# Swaps in a helical minibinder against a Flavobacteriaceae HMA domain

The surface this binder covers takes in the edge of a β-sheet, one side of a neighboring helix and a loop near the C-terminus, with charged residues scattered around a partly hydrophobic center. It belongs to an HMA domain-containing protein from Flavobacteriaceae, and the sequence shown may be just one domain of that protein. All structures and binding outcomes here are computed predictions, not measurements.

Target sequence: MEQLQTITFGVQGNCGMCKSTIEKSVNSVNGVSNSVWESEKKEIEISFNASKTNETAIHNAIAASGYRTDIVPENEEAYKNLPGCCKYTK

Starting binder, 69 residues: SEFRRRAARLHRAVMRWEREGALREAIRVLREFFAFLARVKDARKRRIAERYARSVLRMPEAEERRRNQ

Predicted starting complex, target first:
């Protein structure tokens, strides 16, 4: 049974390269149908199937790619490996 | 910030639960996190954090449903 939900929360990031990485990380989570990160607001909007995934898994996927969410801190190693233009102020 | 520290503590407890089965610790930390949220003045952050915390709470229920199918 599909349980489609849309959520919005903050994700740190500086530029279009950050947008591409953040959205790819989220879109790779099984059950996510779409995501859009906005650099001006530093927010992501995500549509997903709650029977296949959950908000916790989505936050964790973003953090694992090196980007801090409103809730979950970035993985330090992944952050260190980000391109210089993507290294937001911690 | 206290918000960041408490959110990070919850994240670590969830990861430890998933890795080692430390469910009691995760529930205790989650309960503490909900109590902390009552003091968060930023309504946007409180709403986002509350939603995340409820998602953590529902993880055992979702896993139980899958096992019963």
């Amino acid at each position: 049974m599909e349980q489609l939900q849309t959520i919005t929360f903050g994700v740190q990031g500086n530029c279009g390269m950050c947008k591409s990485t953040i959205e790819k990380s989220v879109n790779s989570v099984n059950g996510v149908s779409n995501s859009v990160w906005e650099s001006e607001k530093k927010e992501i909007e995500i549509s997903f199937n709650a029977s296949k995934t959950n908000e916790t898994a989505i936050h964790n996927a973003i953090a694992a790619s090196g980007y801090r969410t409103d809730i979950v801190p970035e993985n330090e190693e992944a952050y260190k490996n980000l391109p210089g233009c993507c290294k937001y102020t911690k | 910030s206290e918000f960041r520290r408490r959110a990070a503590r919850l994240h670590r407890a969830v990861m430890r639960w998933e890795r080692e089965g430390a469910l009691r610790e995760a529930i205790r930390v989650l309960r503490e996190f909900f109590a902390f949220l009552a003091r968060v003045k930023d309504a946007r952050k409180r709403r986002i954090a509350e939603r995340y915390a409820r998602s953590v709470l529902r993880m055992p229920e979702a896993e139980e449903r899958r096992r019963n199918q």

The binder's helix 1 lies along the target loop carrying R68 and I71 to P73. Its helix 3 crosses from target F9 and E43 on the sheet to E55, T56 and H59 on the helix. Every swap is in the binder, and each design is made from and compared with the current lead, initially the starting sequence.

## R44Q/I48W/V56H

All three swaps fall in helix 3. Binder R44 forms salt bridges with target E43 and D70, I48 rests against target F9, D70 and I71, and V56 touches target T56. The takeaway is that predicted binding deteriorates sharply. The variant has no reliable placement on the target. Lost charge pairing or crowding by the larger rings could be responsible, but the effects cannot be separated.

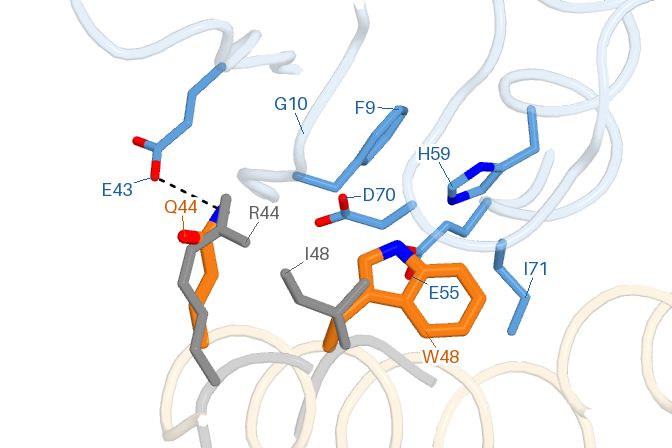
I48W and R44Q near target F9, E43, D70 and I71, with old side chains in gray, new ones in orange and target residues in blue. Dashes in these pictures mark polar contacts in a single prediction; the text goes by what most predictions agree on, which may be fewer bonds.

## R4L/A7E/R44Y

In helix 1, binder R4 leans on target R68 despite their shared charge, and A7 touches target I71. R44 again gives up its acidic partners. Relative to the current lead, these swaps seem to strongly disfavor the modelled complex. No dependable pose emerges. Glutamate may be a poor neighbor for the hydrophobic I71, and tyrosine cannot form the salt bridges.

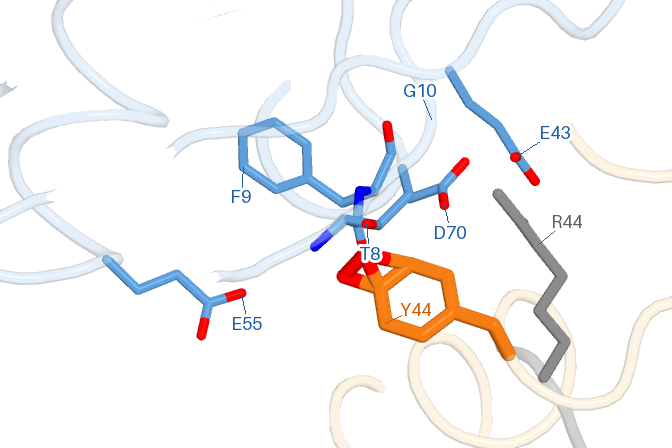
R44Y near target F9, E43 and D70.

## H11R/A38V/S55R

Binder H11 sits against target V72 and P73, while A38 in helix 2 has no regular partner. Binder S55 hydrogen bonds to target T56 and to the backbone of E55 and T56. My guess, from the prediction, is that this set weakens binding greatly. The docking becomes uncertain, perhaps because arginine is too long for a spot where serine approaches the target backbone so closely.

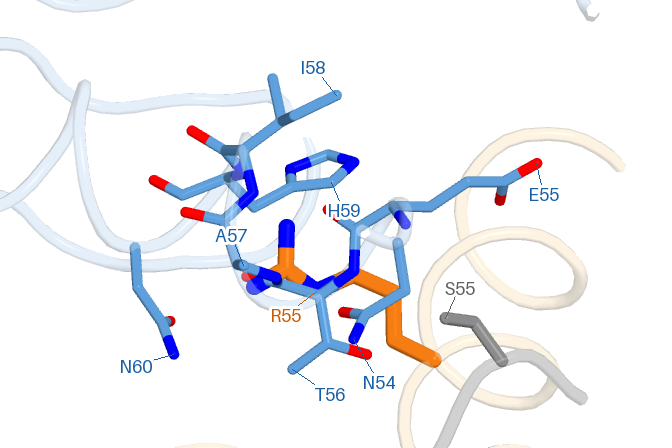
S55R overlaid on the earlier pose, near target N54, E55 and T56.

## R12Y/W17Y/A22P

Binder R12 and W17 lie in helix 1 and A22 in the following loop, and none has a persistent target contact. Looking at this trio, the predicted binding verdict is strongly unfavorable. The binder finds no trustworthy position, which the contacts do not explain. An effect on its own fold is possible.

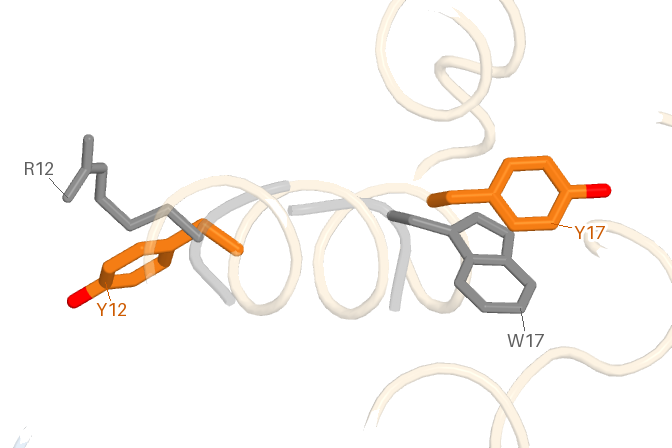
R12Y and W17Y overlaid on the earlier pose, with no target residue near enough to draw.

## Y52R

Binder Y52, in helix 3, spans target T56 and H59 on the helix and I71 and V72 on the loop. For the Y52R variant, the expected strength of binding shrinks drastically. This swap alone leaves the pose unresolved. A broad aromatic ring probably fills the space between helix and loop in a way that a flexible, charged chain cannot.

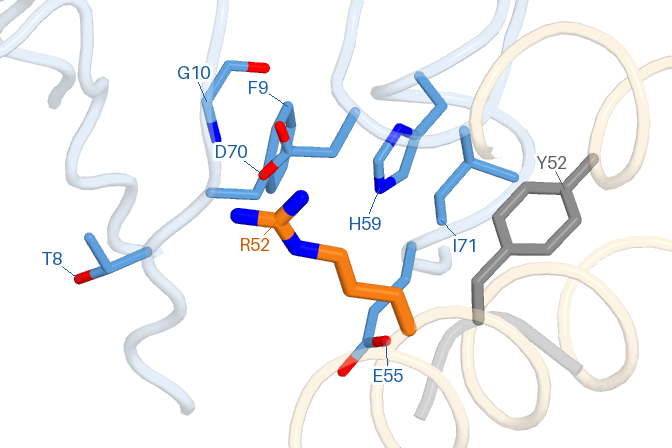
Y52R overlaid on the earlier pose, near target E55, H59 and I71.

## H11Y/A22S/I48V

Binder H11 contacts target V72 and P73, A22 is off the interface, and I48 covers target F9, D70 and I71. The takeaway here is a steep decline in computed binding. No convincing complex forms. Valine may leave a gap over F9, or tyrosine may fit the loop poorly, but neither is tested alone.

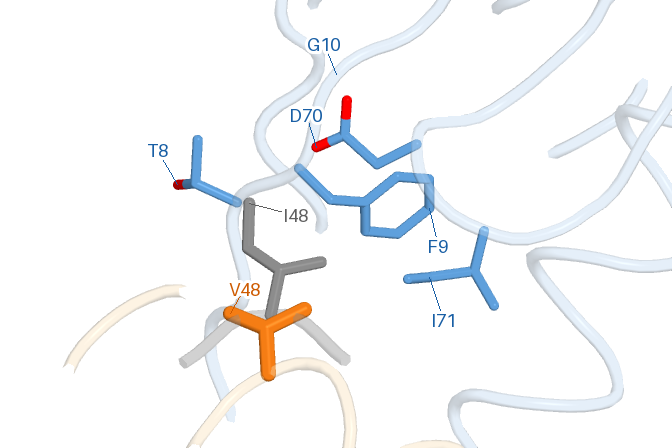
I48V near target F9, D70 and I71.

## R12Y

This design changes only binder R12, which makes no lasting contact with the target. Relative to the current lead, R12Y seems to favor complex formation in the prediction, and it becomes the new lead.

Y12 now lies against target P73. Aromatic rings stack well on proline, which plausibly outweighs the loss of the binder's S55 hydrogen bonds and V56 contact with target T56. The result also suggests that W17Y, A22P or both drove the earlier triple swap's decline.

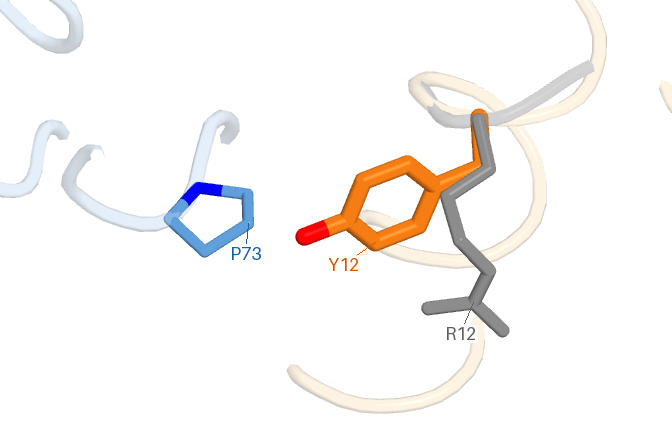
R12Y beside target P73.

## R4E/R44Q/S55T

Binder R4 adjoins target R68, R44 pairs with target E43 and D70, and S55 now only grazes target N54, E55 and T56. My reading of the prediction is that these swaps weaken binding severely. The binder has no well-defined seat. Removing two arginines while adding a glutamate may suit this partly acidic surface badly, though no single swap can be blamed.

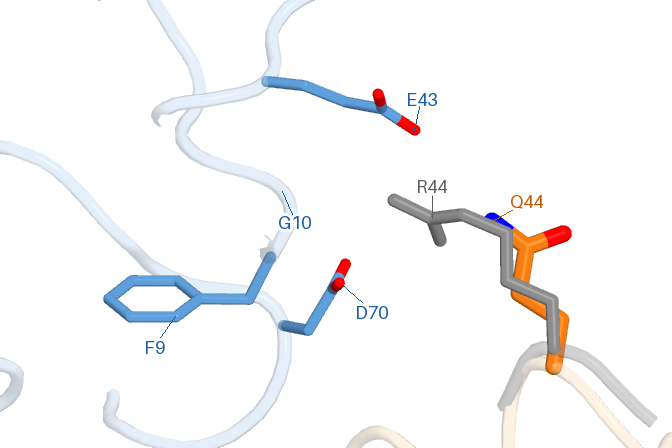
R44Q overlaid on the earlier pose, near target E43 and D70.

## S55G

Binder S55, in helix 3, makes only glancing contact with target N54, E55 and T56. For S55G, the computed verdict is heavily unfavorable. The pose becomes unreliable, which such light contacts hardly explain. Glycine may loosen the helix, and it removes a hydroxyl that can hydrogen bond to the target.

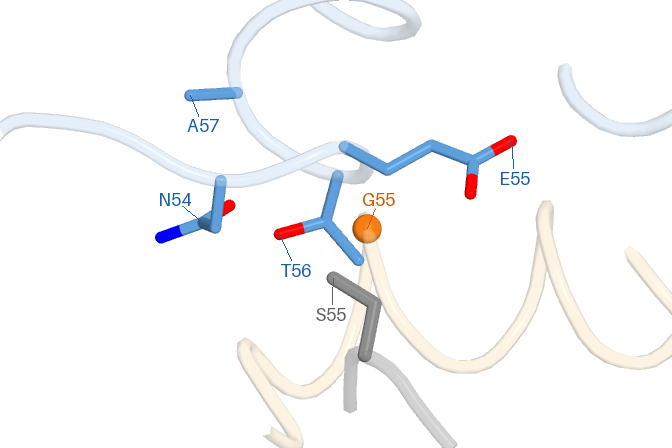
S55G overlaid on the earlier pose, near target N54, E55 and T56.

## R51S

In the current lead, binder R51 lies along target I7 and E55, forms a salt bridge with E55 and hydrogen bonds to the T8 backbone. With R51S, the predicted strength of binding falls a long way. No credible arrangement remains. Serine presumably lacks both the reach and the charge to link the target's strand and helix.

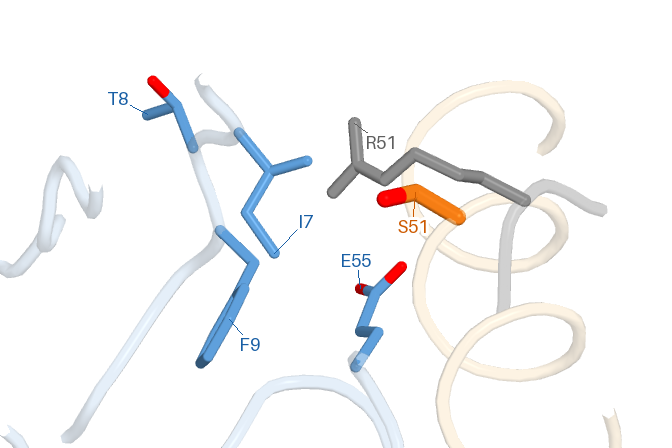
R51S overlaid on the earlier pose, near target I7, T8 and E55.

## R44L

Binder R44, the salt-bridge partner of target E43 and D70, is swapped on its own. The takeaway for R44L is that modelled binding deteriorates badly. The complex has no settled geometry. Leucine offers nothing to two carboxylates, so the positive charge probably matters, consistent with the earlier designs carrying glutamine or tyrosine here.

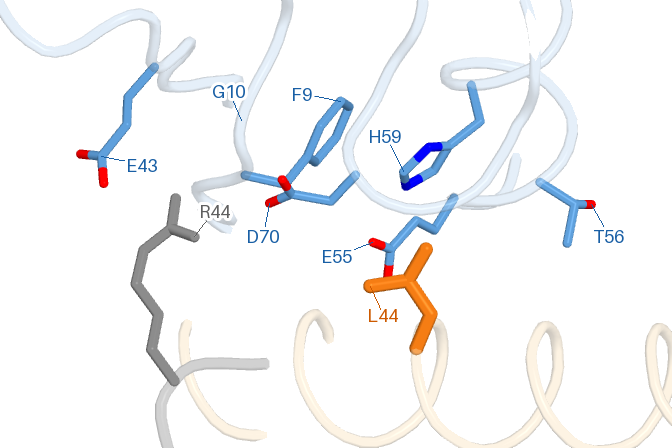
R44L near target E43 and D70.

## R4E

Binder R4 touches target R68, and this swap turns a like-charged pair into an oppositely charged one. Against the current lead, R4E is predicted to strongly disfavor complex formation.

E4 scarcely reaches R68, no salt bridge appears, and binder Y52 loses target V72. Arginines can stack despite their charge, and that contact may be worth more than an attraction the shorter glutamate never realizes.

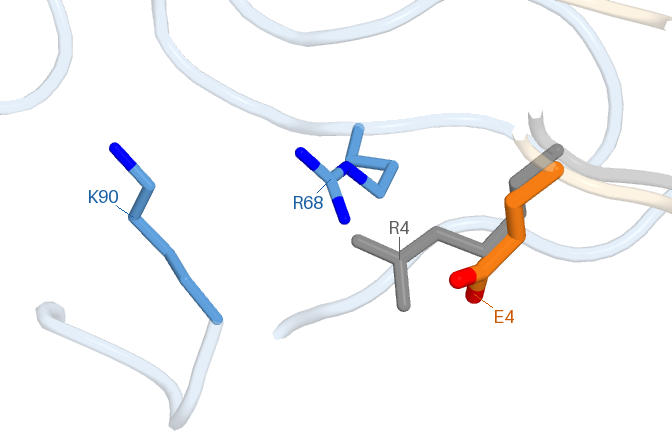
R4E near target R68 and K90.

## P60L

Binder P60 lies within helix 3 and has no consistent target contact. My guess, going by the computation, is that P60L strengthens binding, and it becomes the current lead, retaining Y12.

L60 also stays clear of the target, but binder S55 regains its hydrogen bond to target T56. Proline interrupts a helix's backbone hydrogen bonding, so leucine may act indirectly by steadying helix 3.

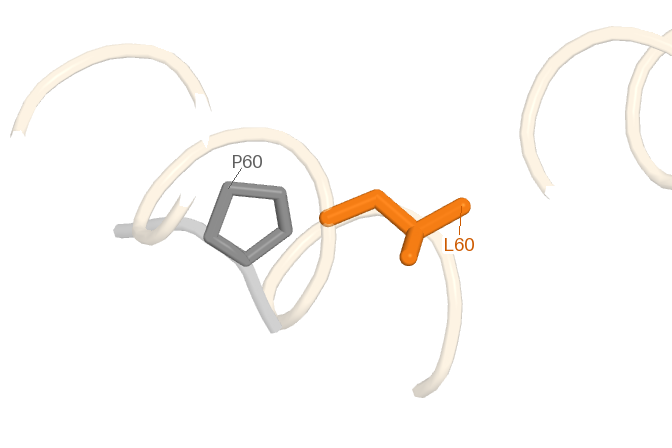
P60L with the old binder overlaid on the new pose and no target residue near enough to draw.

## R4A/H11W/V40M

Binder R4 meets target R68, H11 meets target V72 and P73, and V40 sits in a loop without a regular partner. Looking at this combination, the predicted verdict is decidedly unfavorable. Its placement is uncertain. Alanine is unlikely to reach R68 and tryptophan may crowd the target loop, but their shares are unknown.

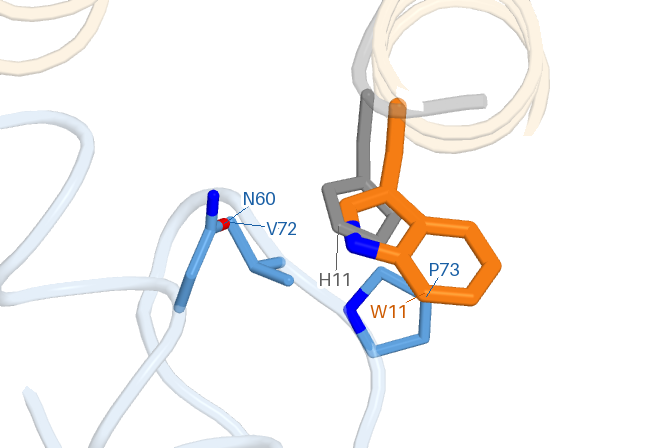
H11W near target N60, V72 and P73.

## Y12F/I48Y/R51V

Binder Y12 touches target P73, I48 covers target F9, D70 and I71, and R51 engages target I7, T8 and E55. For this variant, expected binding strength shrinks considerably.

F12 keeps the proline contact. Y48 trades D70 and I71 for target T8 and E43, hydrogen bonding to E43, while V51 only brushes I7 and E55. Binder M59 gains target N54, but F3, H11 and Y52 lose contacts along the target loop. Given R51S, removing the arginine is a likely contributor.

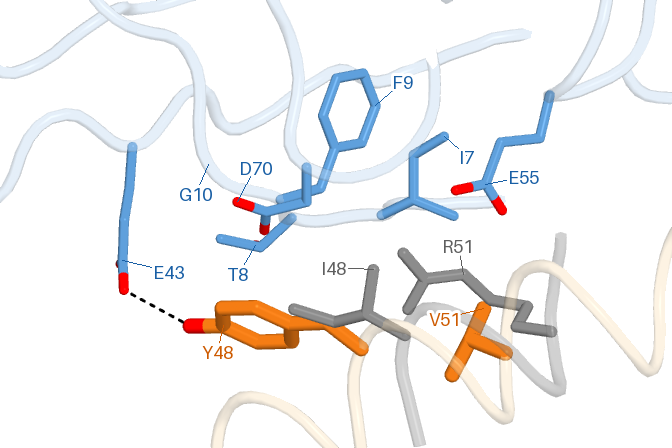
I48Y and R51V near target I7, T8, F9, E43 and E55.

## R51K/Y52N/V56S

Binder R51 links target I7, T8 and E55, Y52 spans target T56, H59, I71 and V72, and V56 just skims target T56. The takeaway is a large predicted loss of binding. No firm pose is found. Asparagine probably cannot replace the aromatic ring, so this design says little about whether lysine would serve at binder position 51.

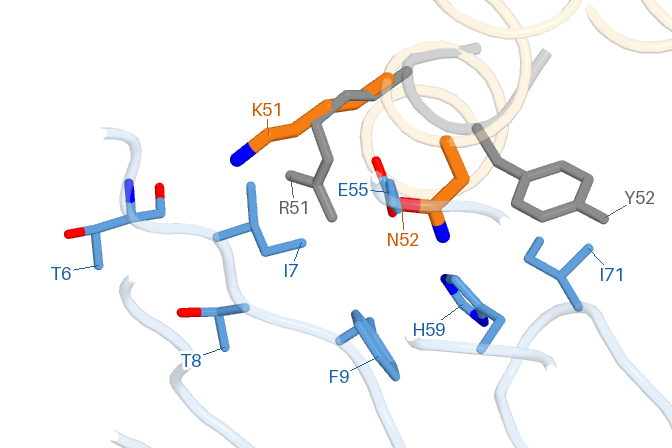
Y52N and R51K overlaid on the earlier pose, near target I7, E55, H59 and I71.

## R44N

In the current lead's model, binder R44 makes only marginal contact with target E43. Relative to that lead, R44N seems to markedly disfavor the computed complex.

N44 is similarly marginal. Binder R51 exchanges its T8 backbone hydrogen bond for one to target Q5, and S55 settles against target E55, while F3 and H11 lose target I71 and P73. Arginine's charge may help orient the binder even without a close salt bridge.

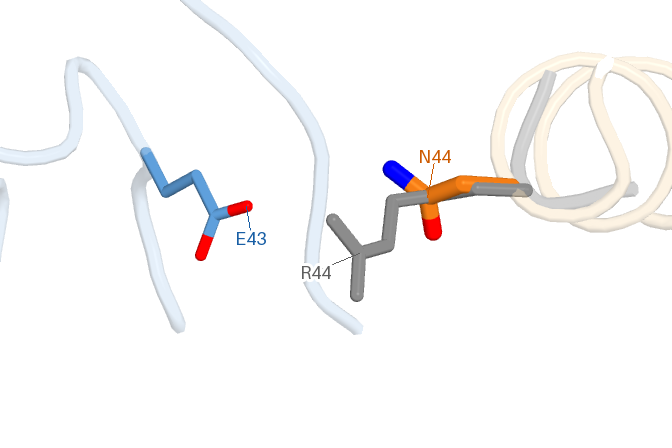
R44N near target E43.

## E18M/E63D/E64V

Binder E18 in helix 1 and E63 and E64 in helix 3 all lack a sustained target contact. My reading is that these swaps strengthen predicted binding, and the design becomes the current lead.

M18 reaches target T56, while D63 and V64 remain off the interface. Binder H11 gains T56 and a hydrogen bond to target N60 but releases P73, and F3 and I48 leave target I71. Helix 1 appears to lean toward the target helix. Methionine against threonine's methyl group is a plausible cause, as is reduced negative charge, but no swap is isolated.

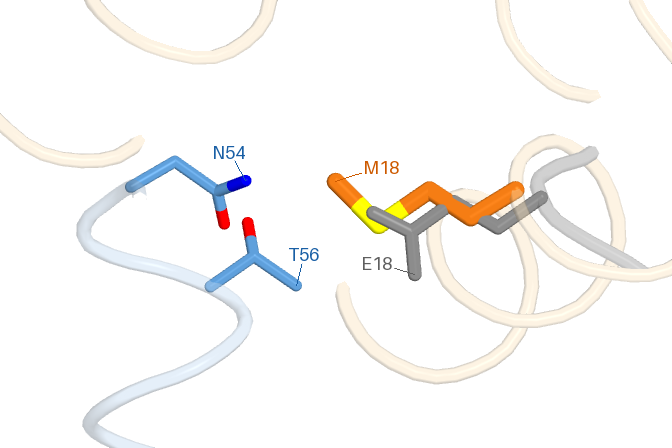
E18M near target N54 and T56, with the old binder overlaid on the new pose.

## V14S/M18S/R51T

Binder V14 and M18 both rest on target T56, and R51 holds target I7, T8 and E55. For these swaps, the modelled verdict is very unfavorable.

S14 hydrogen bonds to T56, but S18 loses contact and T51 hardly meets I7 or E55. Binder A8 also loses target P73, and H11 its hydrogen bond to target N60. The new polar contact apparently cannot repay the lost nonpolar cover and salt bridge.

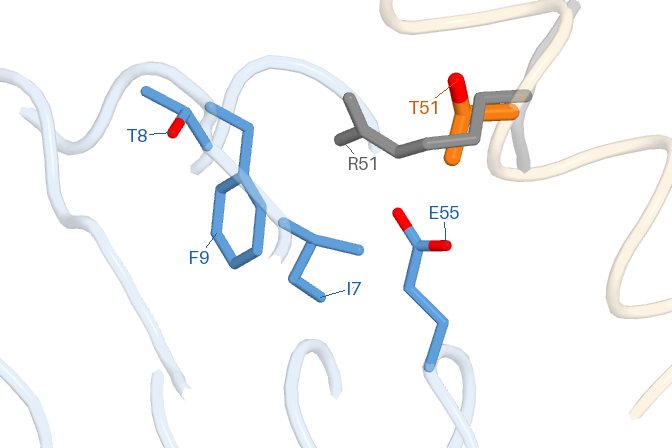
R51T near target I7, T8 and E55.

## The resulting binder

The best design carries R12Y/E18M/P60L/E63D/E64V. It is predicted to bind far better than the start, and its interface is modelled with confidence.

Final sequence: SEFRRRAARLHYAVMRWMREGALREAIRVLREFFAFLARVKDARKRRIAERYARSVLRMLEADVRRRNQ

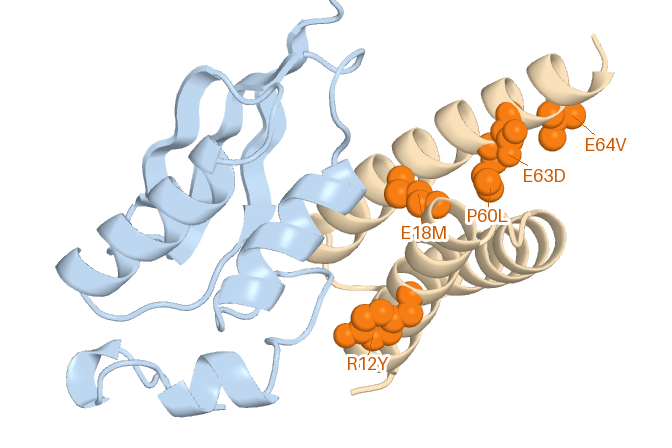
The final complex, with the target in pale blue, the binder in pale orange and side chains that differ from the start as orange spheres.

## What this target wants

On binder helix 3, the predictions favor arginine at 44 facing target E43 and D70, arginine at 51 reaching target I7, T8 and E55, and tyrosine at 52 between the target's helix and I71. Single swaps support all three. Isoleucine at 48 over target F9 is worth keeping, though it was only changed in combination. Serine is preferred to glycine at binder position 55, and leucine to proline at 60.

On helix 1, they favor arginine at 4 against target R68 and tyrosine at 12 against target P73. With less direct evidence, they also favor small residues at 7 and 8 against the target loop, histidine at 11 by target N60, and nonpolar V14, M15 and M18 around target T56.

The models argue against neutralizing or shortening the interface arginines, replacing the ring at binder position 52, and reversing a charge merely because it looks repulsive. Positions off the interface also deserve care, since swaps there can move predicted binding in either direction.